# Minibinder mutations against a Shewanella PapB/FocB family regulator

The target is a PapB/FocB family fimbrial expression transcriptional regulator from Shewanella.

Target sequence: MTNPRQMNYLLPGGESEKRFELLLSRTKIRSEAVIGALREIYVNGLPQDRAAARFGLDKSNLSRDMSKLEEVAATVEAIKEIDYCHLSERKILRVPVPQINPIPVK

Starting binder sequence: SERLILAYQLFRIRRAIRIMYNAGNLTPEEYREVIKKLLALEEELENAKDTEEAFKKIEKKMKDLAKLLDEILEEAQKRAAAQ

Modelled complex:
């Protein structure tokens, strides 16, 4: 399992609005400014420094809220990995995907 | 169901892009290209009719994206080995 404080489970500019809203819904984040900044980073790809400035946020506080959202994403991926391994064991997957070194589950 | 199988395969493509991005195996231009294709495929699968024709079309596009990722990764590894 990866260290949640070293967050790169979300794709900057690569999250649909729907995925962003679902992930956000599993956090306690309620500040409209923070939510707006997070949306700009993950949905629209705005760099973190510019998002913090645009929404009047302290960079350290924004970074902590980004980590909270990344923790949700990490949990979702871990669950999906379990389900994917079950499908892979049954040989029903038909789209080959690049082999990248798996992170051992401990 | 065919839709669910394709959804899990598309999740693996998304995961591969994340890992390649974190490892520095994608240029900014390559990242934008594969993200655009990923998001388009996710939307297409969500809106697809429950027909064999629709799912085969999506599966082909997924295979094309996976092949593109393989080519990008192979070239990134060749560049690293040459240095």
């Amino acid at each position: 399992m990866t260290n949640p404080r070293q967050m790169n489970y979300l794709l900057p500019g690569g999250e649909s609005e729907k995925r962003f809203e679902l992930l956000l819904s599993r956090t306690k984040i309620r500040s409209e400014a923070v939510i707006g900044a997070l949306r700009e980073i993950y949905v629209n790809g705005l760099p973190q420094d510019r998002a913090a400035a645009r929404f009047g946020l302290d960079k350290s506080n924004l970074s902590r809220d980004m980590s909270k959202l990344e923790e949700v994403a990490a949990t979702v991926e871990a669950i999906k990995e379990i389900d994917y391994c079950h499908l892979s064991e049954r040989k029903i997957l038909r789209v080959p995907v690049p082999q990248i070194n798996p992170i051992p589950v401990k | 169901s065919e839709r669910l199988i394709l959804a899990y395969q598309l999740f693996r493509i998304r995961r591969a892009i994340r890992i390649m991005y974190n490892a520095g195996n994608l240029t900014p231009e390559e990242y934008r290209e594969v993200i655009k294709k990923l998001l388009a495929l996710e939307e297409e699968l969500e809106n697809a009719k429950d027909t064999e024709e629709a799912f085969k079309k999506i599966e082909k596009k997924m295979k094309d994206l996976a092949k593109l990722l393989d080519e990008i990764l192979e070239e990134a590894q060749k560049r690293a080995a040459a240095q």

All structures and binding effects described here are predicted by computation, and none is measured in a laboratory.

## Design 1: R18H

In the starting binder, which serves as the first baseline, R18 on helix 1 lies against target N8 and Y9 and forms a salt bridge with target E77. With histidine here, predicted binding is weaker, and the mutation is dropped.

H18 contacts target Y9 and L11 and hydrogen bonds to the Y9 backbone, but the salt bridge is gone. The shorter, mostly neutral side chain probably cannot make up for that charge pair.

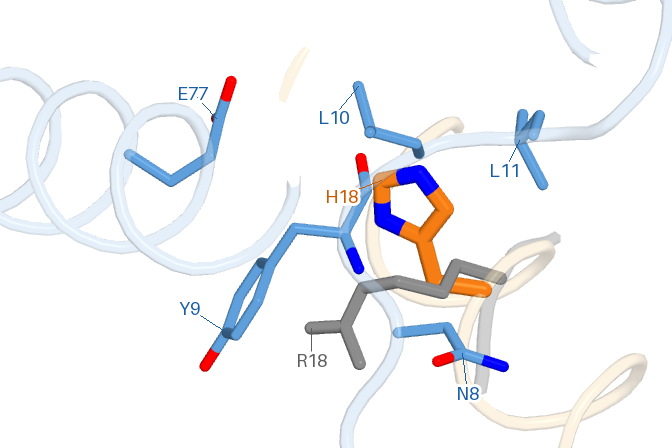
R18H near target N8, Y9, L11 and E77, with the old side chain in gray, the new one in orange and target residues in blue. Throughout, dashed lines are the polar contacts of just the one model drawn; the description keeps to bonds found in a majority of the models.

## Design 2: F11Y

Binder F11, on helix 1, rests against E77 and K80 in a target helix. Adding a hydroxyl to its ring leaves predicted binding about the same, so F11 stays.

Y11 keeps those contacts and also touches and hydrogen bonds to target E81. Elsewhere, binder A23 meets target P102 and binder Q77 meets target I103. The new hydrogen bond may do little more than replace one with water.

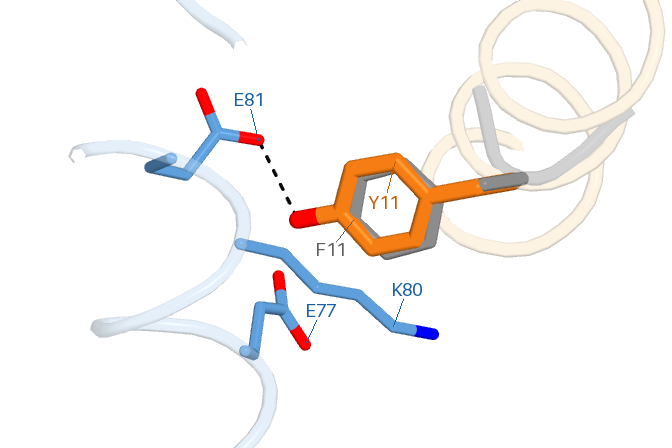
F11Y beside target E77, K80 and E81.

## Design 3: Y8F

This mutation removes the hydroxyl from binder Y8, a helix 1 residue in contact with target L87. Predicted binding is essentially unchanged, and the baseline keeps Y8.

F8 sits among target Y84, L87 and L93, while binder R12 gains a hydrogen bond to the backbone of target V95. The aromatic ring seems to be enough for this largely hydrophobic patch.

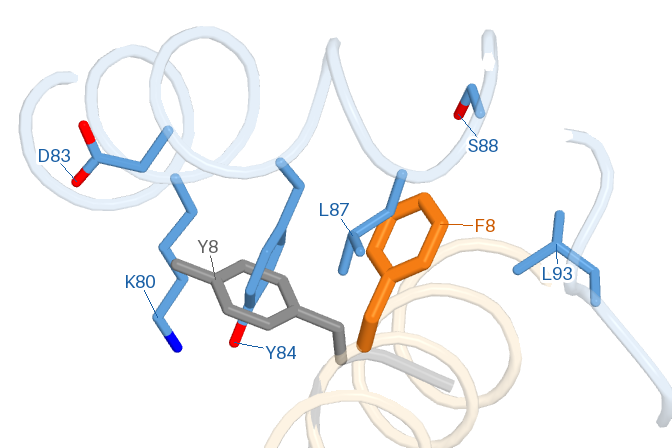
Y8F with target residues including Y84, L87, S88 and L93.

## Design 4: R14H and L69D

Binder R14, on helix 1, touches target L11, hydrogen bonds to the target G14 backbone and forms a salt bridge with target E15, though it lies near the like charge of target R19. Binder L69, on helix 3, leans on target P98. Together the mutations make predicted binding much weaker, and neither is kept.

The binder can no longer be placed reliably on the target, so there are no new contacts to read. Losing the arginine's interactions and putting a charge against proline are both plausible costs, but their shares cannot be separated.

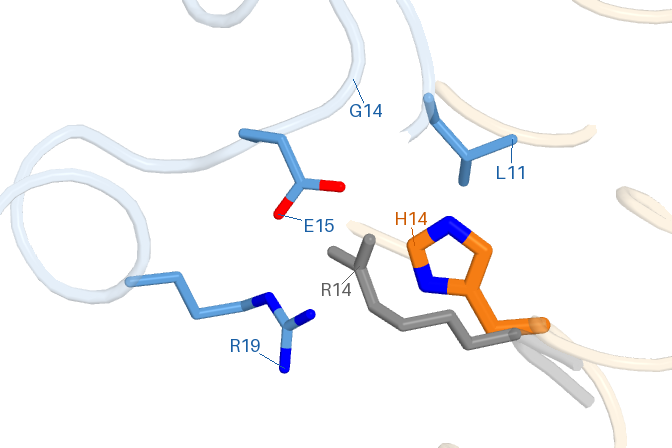
R14H overlaid on the baseline's pose, near target L11, G14, E15 and R19.

## Design 5: E59D

On helix 3, binder E59 lies along target R94 and forms a salt bridge with it. Shortening it to aspartate makes no clear difference to predicted binding, and E59 remains.

D59 has no persistent contact with the target. This suggests that the salt bridge contributes little overall, as is common when water competes for a charge pair.

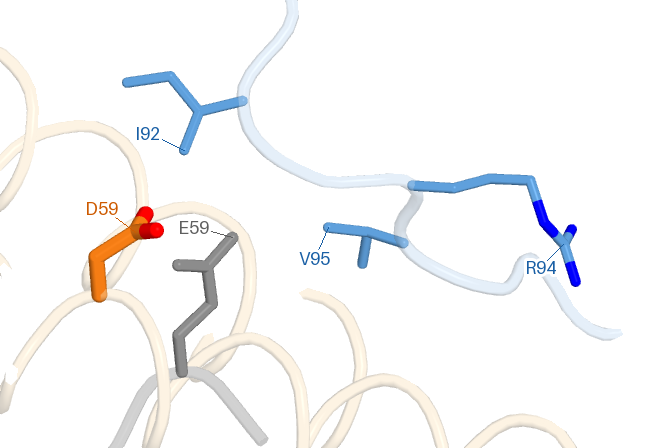
E59D near target I92, R94 and V95.

## Design 6: N22S

Binder N22, on helix 1, touches target N8 and hydrogen bonds to its backbone. Predicted binding holds about level with serine, which is not carried forward.

S22 only grazes target N8, while binder Q9 gains a hydrogen bond to the backbone of target R94. Either the asparagine's contact is dispensable or the gain elsewhere offsets its loss.

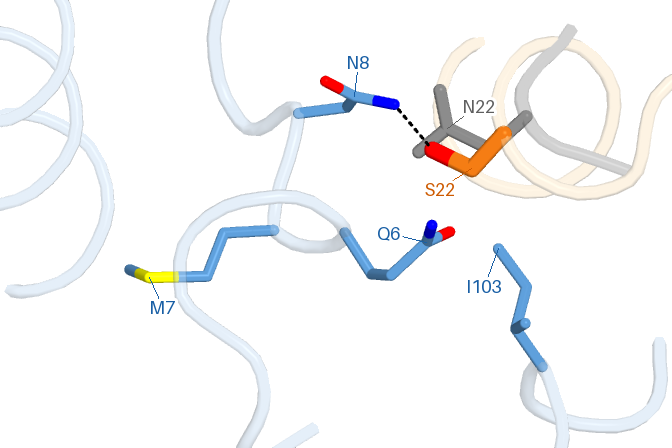
N22S with target Q6, M7, N8 and I103.

## Design 7: N22E

The same binder asparagine, with its hydrogen bond to the target N8 backbone, now becomes glutamate. Predicted binding is weaker, so the baseline retains N22.

E22 still touches and hydrogen bonds to target N8, but no longer through the backbone. Serine also loses that backbone bond without a penalty, so glutamate's negative charge or extra length is the likelier problem.

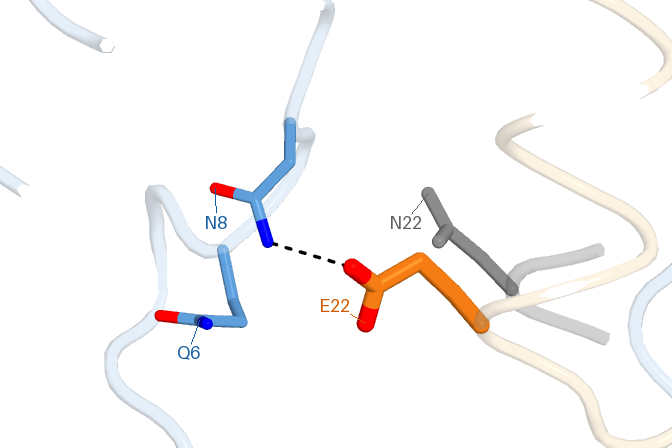
N22E beside target Q6 and N8.

## Design 8: I17V

Binder I17, on helix 1, sits against L11 in a target loop. Trimming it to valine gives stronger predicted binding, and this design becomes the baseline.

V17 makes only slight contact with target L11, but binder Y21 now reaches that leucine, and binder R14 is no longer close to target R19. The smaller side chain may let the loop settle differently, easing repulsion between the arginines.

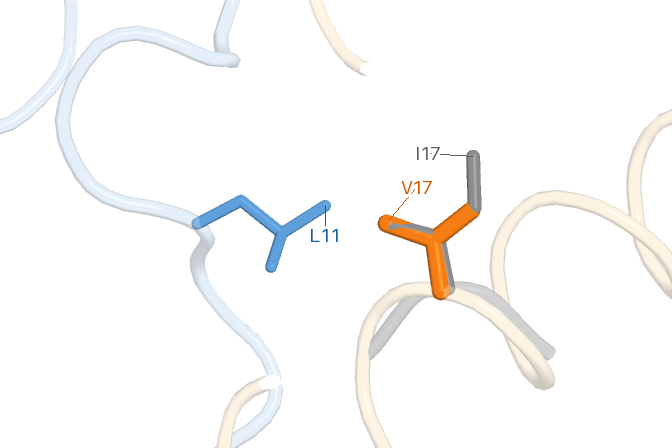
I17V next to target L11.

## Design 9: E2A

Near the start of helix 1, binder E2 forms a salt bridge with target R94. Alanine leaves predicted binding about where it was and is not adopted.

A2 makes no lasting target contact. Binder I13, I19 and Q77 gain contacts with target V97, P102 and I103, respectively, while binder R12 loses target L93 and binder L69 loses target P98. Again, a charge pair with target R94 appears dispensable.

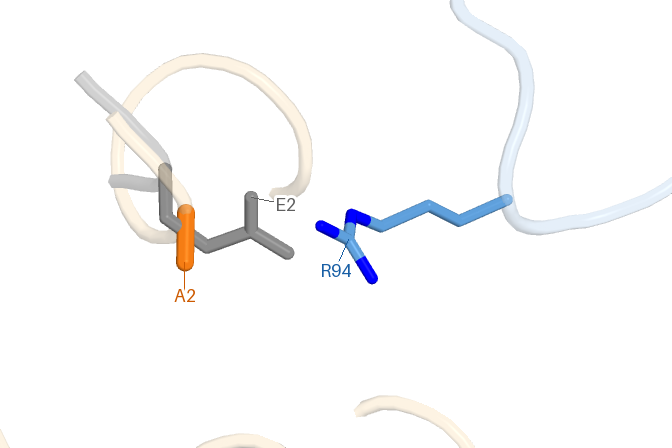
E2A near target R94.

## Design 10: L69Y

Tyrosine replaces binder L69, the helix 3 residue resting on target P98. The result is weaker predicted binding, and L69 stays.

Y69 still meets the proline and adds a hydrogen bond to the target Q99 backbone, while binder Q9 and A16 also gain contacts. However, binder R12, Y21 and K63 lose their respective contacts with target L93, L11 and V95, and binder R14 is back near target R19. The larger ring may shift the interface at a cost exceeding its local gain.

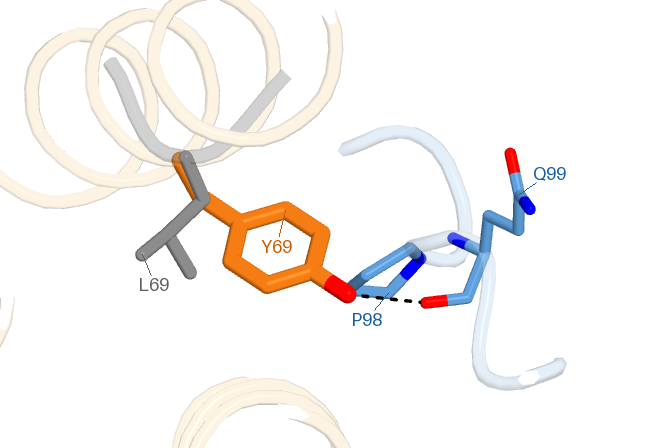
L69Y beside target P98 and Q99.

## Design 11: N25L

Binder N25, in the loop after helix 1, touches target I103. Predicted binding is stronger with leucine, which joins I17V in the baseline.

L25 only brushes target I100. Binder I5 gains contact with target R94, and binder F11 loses contact with target E77. A nonpolar side chain plausibly suits the nearby target isoleucines, but these contacts do not clearly explain the gain.

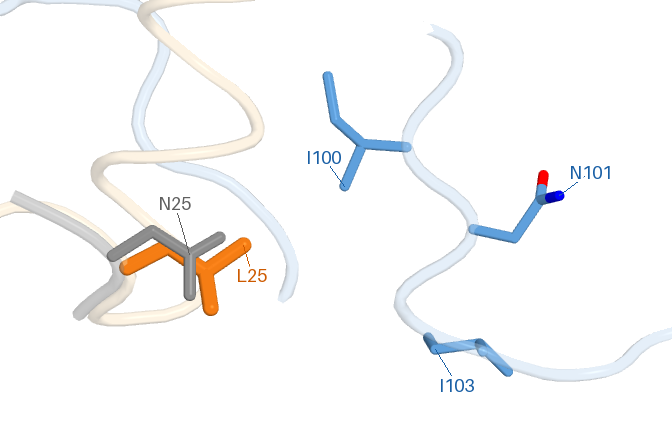
N25L with target I100, N101 and I103.

## Design 12: L69R

Binder L69, still against target P98, now becomes arginine. Predicted binding is much weaker, and the baseline is unchanged.

R69 keeps the proline contact and hydrogen bonds to the target P96 backbone. Nearby contacts rearrange: binder Q9 trades target V95 for L93 and R94, binder I13 takes up target V95 as binder K63 leaves it, and binder R12 loses target V97. As with tyrosine, a larger, more polar side chain seems to disturb this target loop despite adding a hydrogen bond.

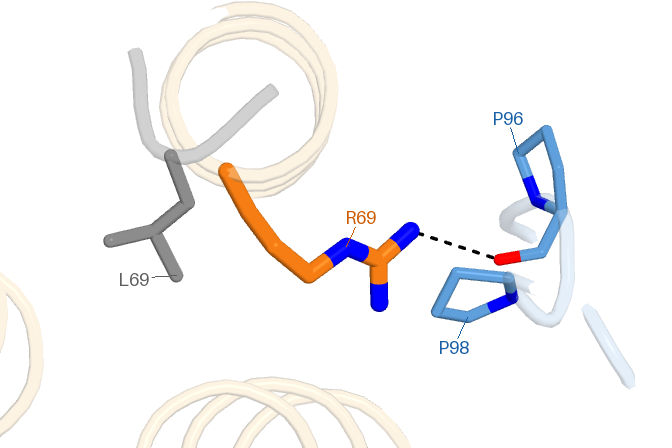
L69R near target P96 and P98.

## Design 13: R18W

In the current baseline, binder R18 contacts target N8, Y9 and L11 and forms a salt bridge with target E77. Tryptophan makes predicted binding much weaker, so R18 is retained.

W18 touches target Y9 and L11 but loses N8 and the salt bridge. Binder I5 and R12 also part from target R94 and V97, respectively. Histidine and tryptophan both give up target E77, which points to a need for arginine's charge and reach; tryptophan's bulk may add to the cost.

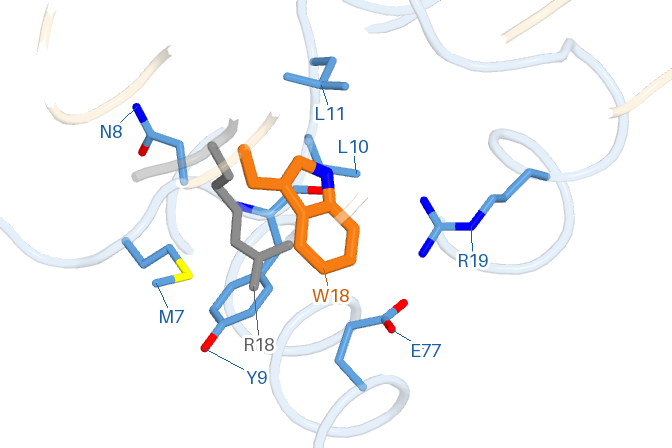
R18W among target residues including N8, Y9, L11 and E77.

## Design 14: V17I

This mutation restores the original isoleucine in place of binder V17, which lightly touches target L11. Predicted binding becomes weaker, and valine stays.

I17 also makes only marginal contact with that leucine, so the contacts offer no explanation. Still, the preference for valine now holds both with and without N25L.

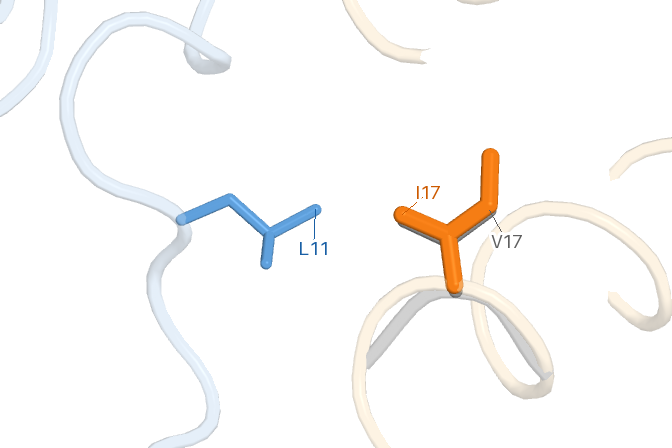
V17I beside target L11.

## Design 15: E59L and D70T

Both mutations lie on helix 3, where binder E59 forms a salt bridge with target R94 and binder D70 touches target P98. With the pair, predicted binding is stronger, and both enter the baseline.

L59 lies against target R94, and T70 skims target P96 and P98. Binder Q9 gains contact with target L93 and R94, including a hydrogen bond to the R94 backbone, while binder K63 loses target V95. Leucine may suit the arginine's hydrocarbon stem, and a neutral threonine may be easier to accommodate near prolines. Neither mutation is tested alone, so the gain belongs to the pair.

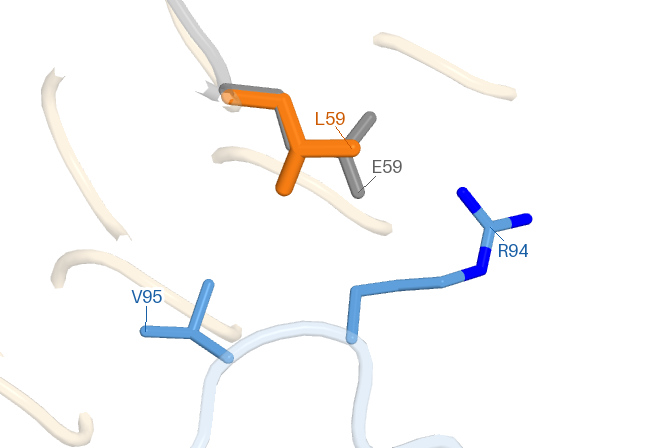
E59L with target R94 and V95.

## Design 16: A7S

Binder A7, on helix 1, makes glancing contact with target Y84. Serine produces no appreciable change in predicted binding, so A7 remains.

S7 hydrogen bonds to target Y84 through its own backbone, and binder F11 regains target E77. That bond does not use the added hydroxyl, which may be why serine offers no advantage.

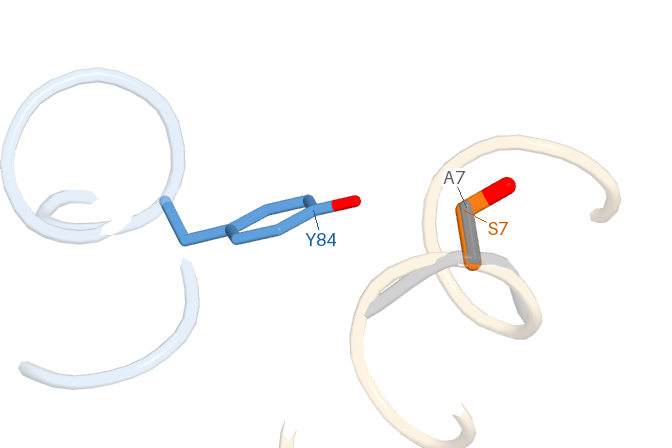
A7S next to target Y84.

## Design 17: A16S and L39A

Binder A16, on helix 1, is just within reach of target V97, P98 and I100, while binder L39, on helix 2, covers target G14. Predicted binding is weaker with the two mutations, and neither is carried forward.

S16 keeps the same faint contacts, but A39 has no consistent contact with the target. Lost packing at the glycine or a hydroxyl in nonpolar surroundings could be responsible, and this design cannot distinguish them.

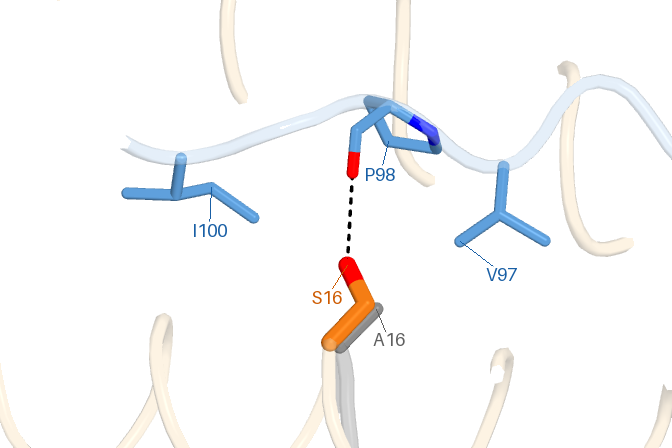
A16S near target V97, P98 and I100.

## The resulting binder: I17V, N25L, E59L and D70T

Design 15 is the best overall. Its predicted binding is much stronger than that of the starting binder, and its interface is modelled with confidence.

Final binder sequence: SERLILAYQLFRIRRAVRIMYNAGLLTPEEYREVIKKLLALEEELENAKDTEEAFKKILKKMKDLAKLLTEILEEAQKRAAAQ

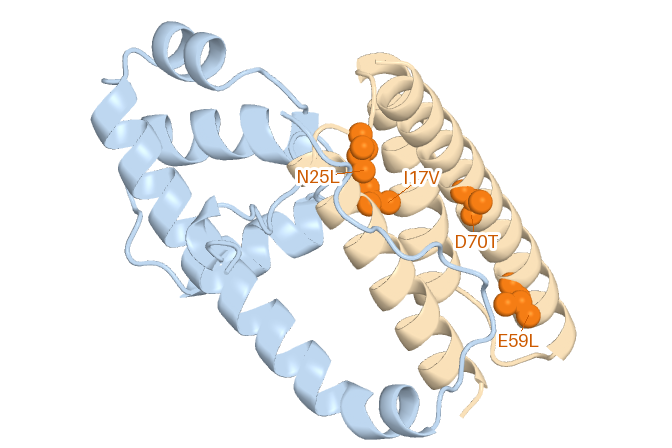
The whole final complex, with the target in pale blue, the binder in pale orange and the side chains changed by I17V, N25L, E59L and D70T as orange spheres.

## What this target wants from a binder

The predictions favor an interface built around binder helix 1, where R14, R15 and R18 pair with target E15, E81 and E77, respectively. The evidence for arginine is clearest at position 18, where histidine and tryptophan both weaken predicted binding; R14 is changed only alongside L69, and R15 is untested. Binder positions 8 and 11 accept either phenylalanine or tyrosine. Binder Y21, Y31, I35 and L39 provide packing along the target loop from L11 to G14, and beside that loop valine is favored over isoleucine at binder position 17.

Along the target stretch from I92 to I103, the predictions favor mostly uncharged side chains of moderate size: leucine at binder positions 25 and 69, and L59 together with T70. Binder Q9 and R12 supply hydrogen bonds to the backbone of this stretch. The salt bridges from binder positions 2 and 59 to target R94 each appear dispensable when removed singly.

The predictions disfavor glutamate at binder position 22, although serine is tolerated, and bulky or charged replacements for binder L69. An added hydrogen bond is not enough to strengthen predicted binding, particularly when it comes at the expense of the salt bridge to target E77 or the packing along the target's loops.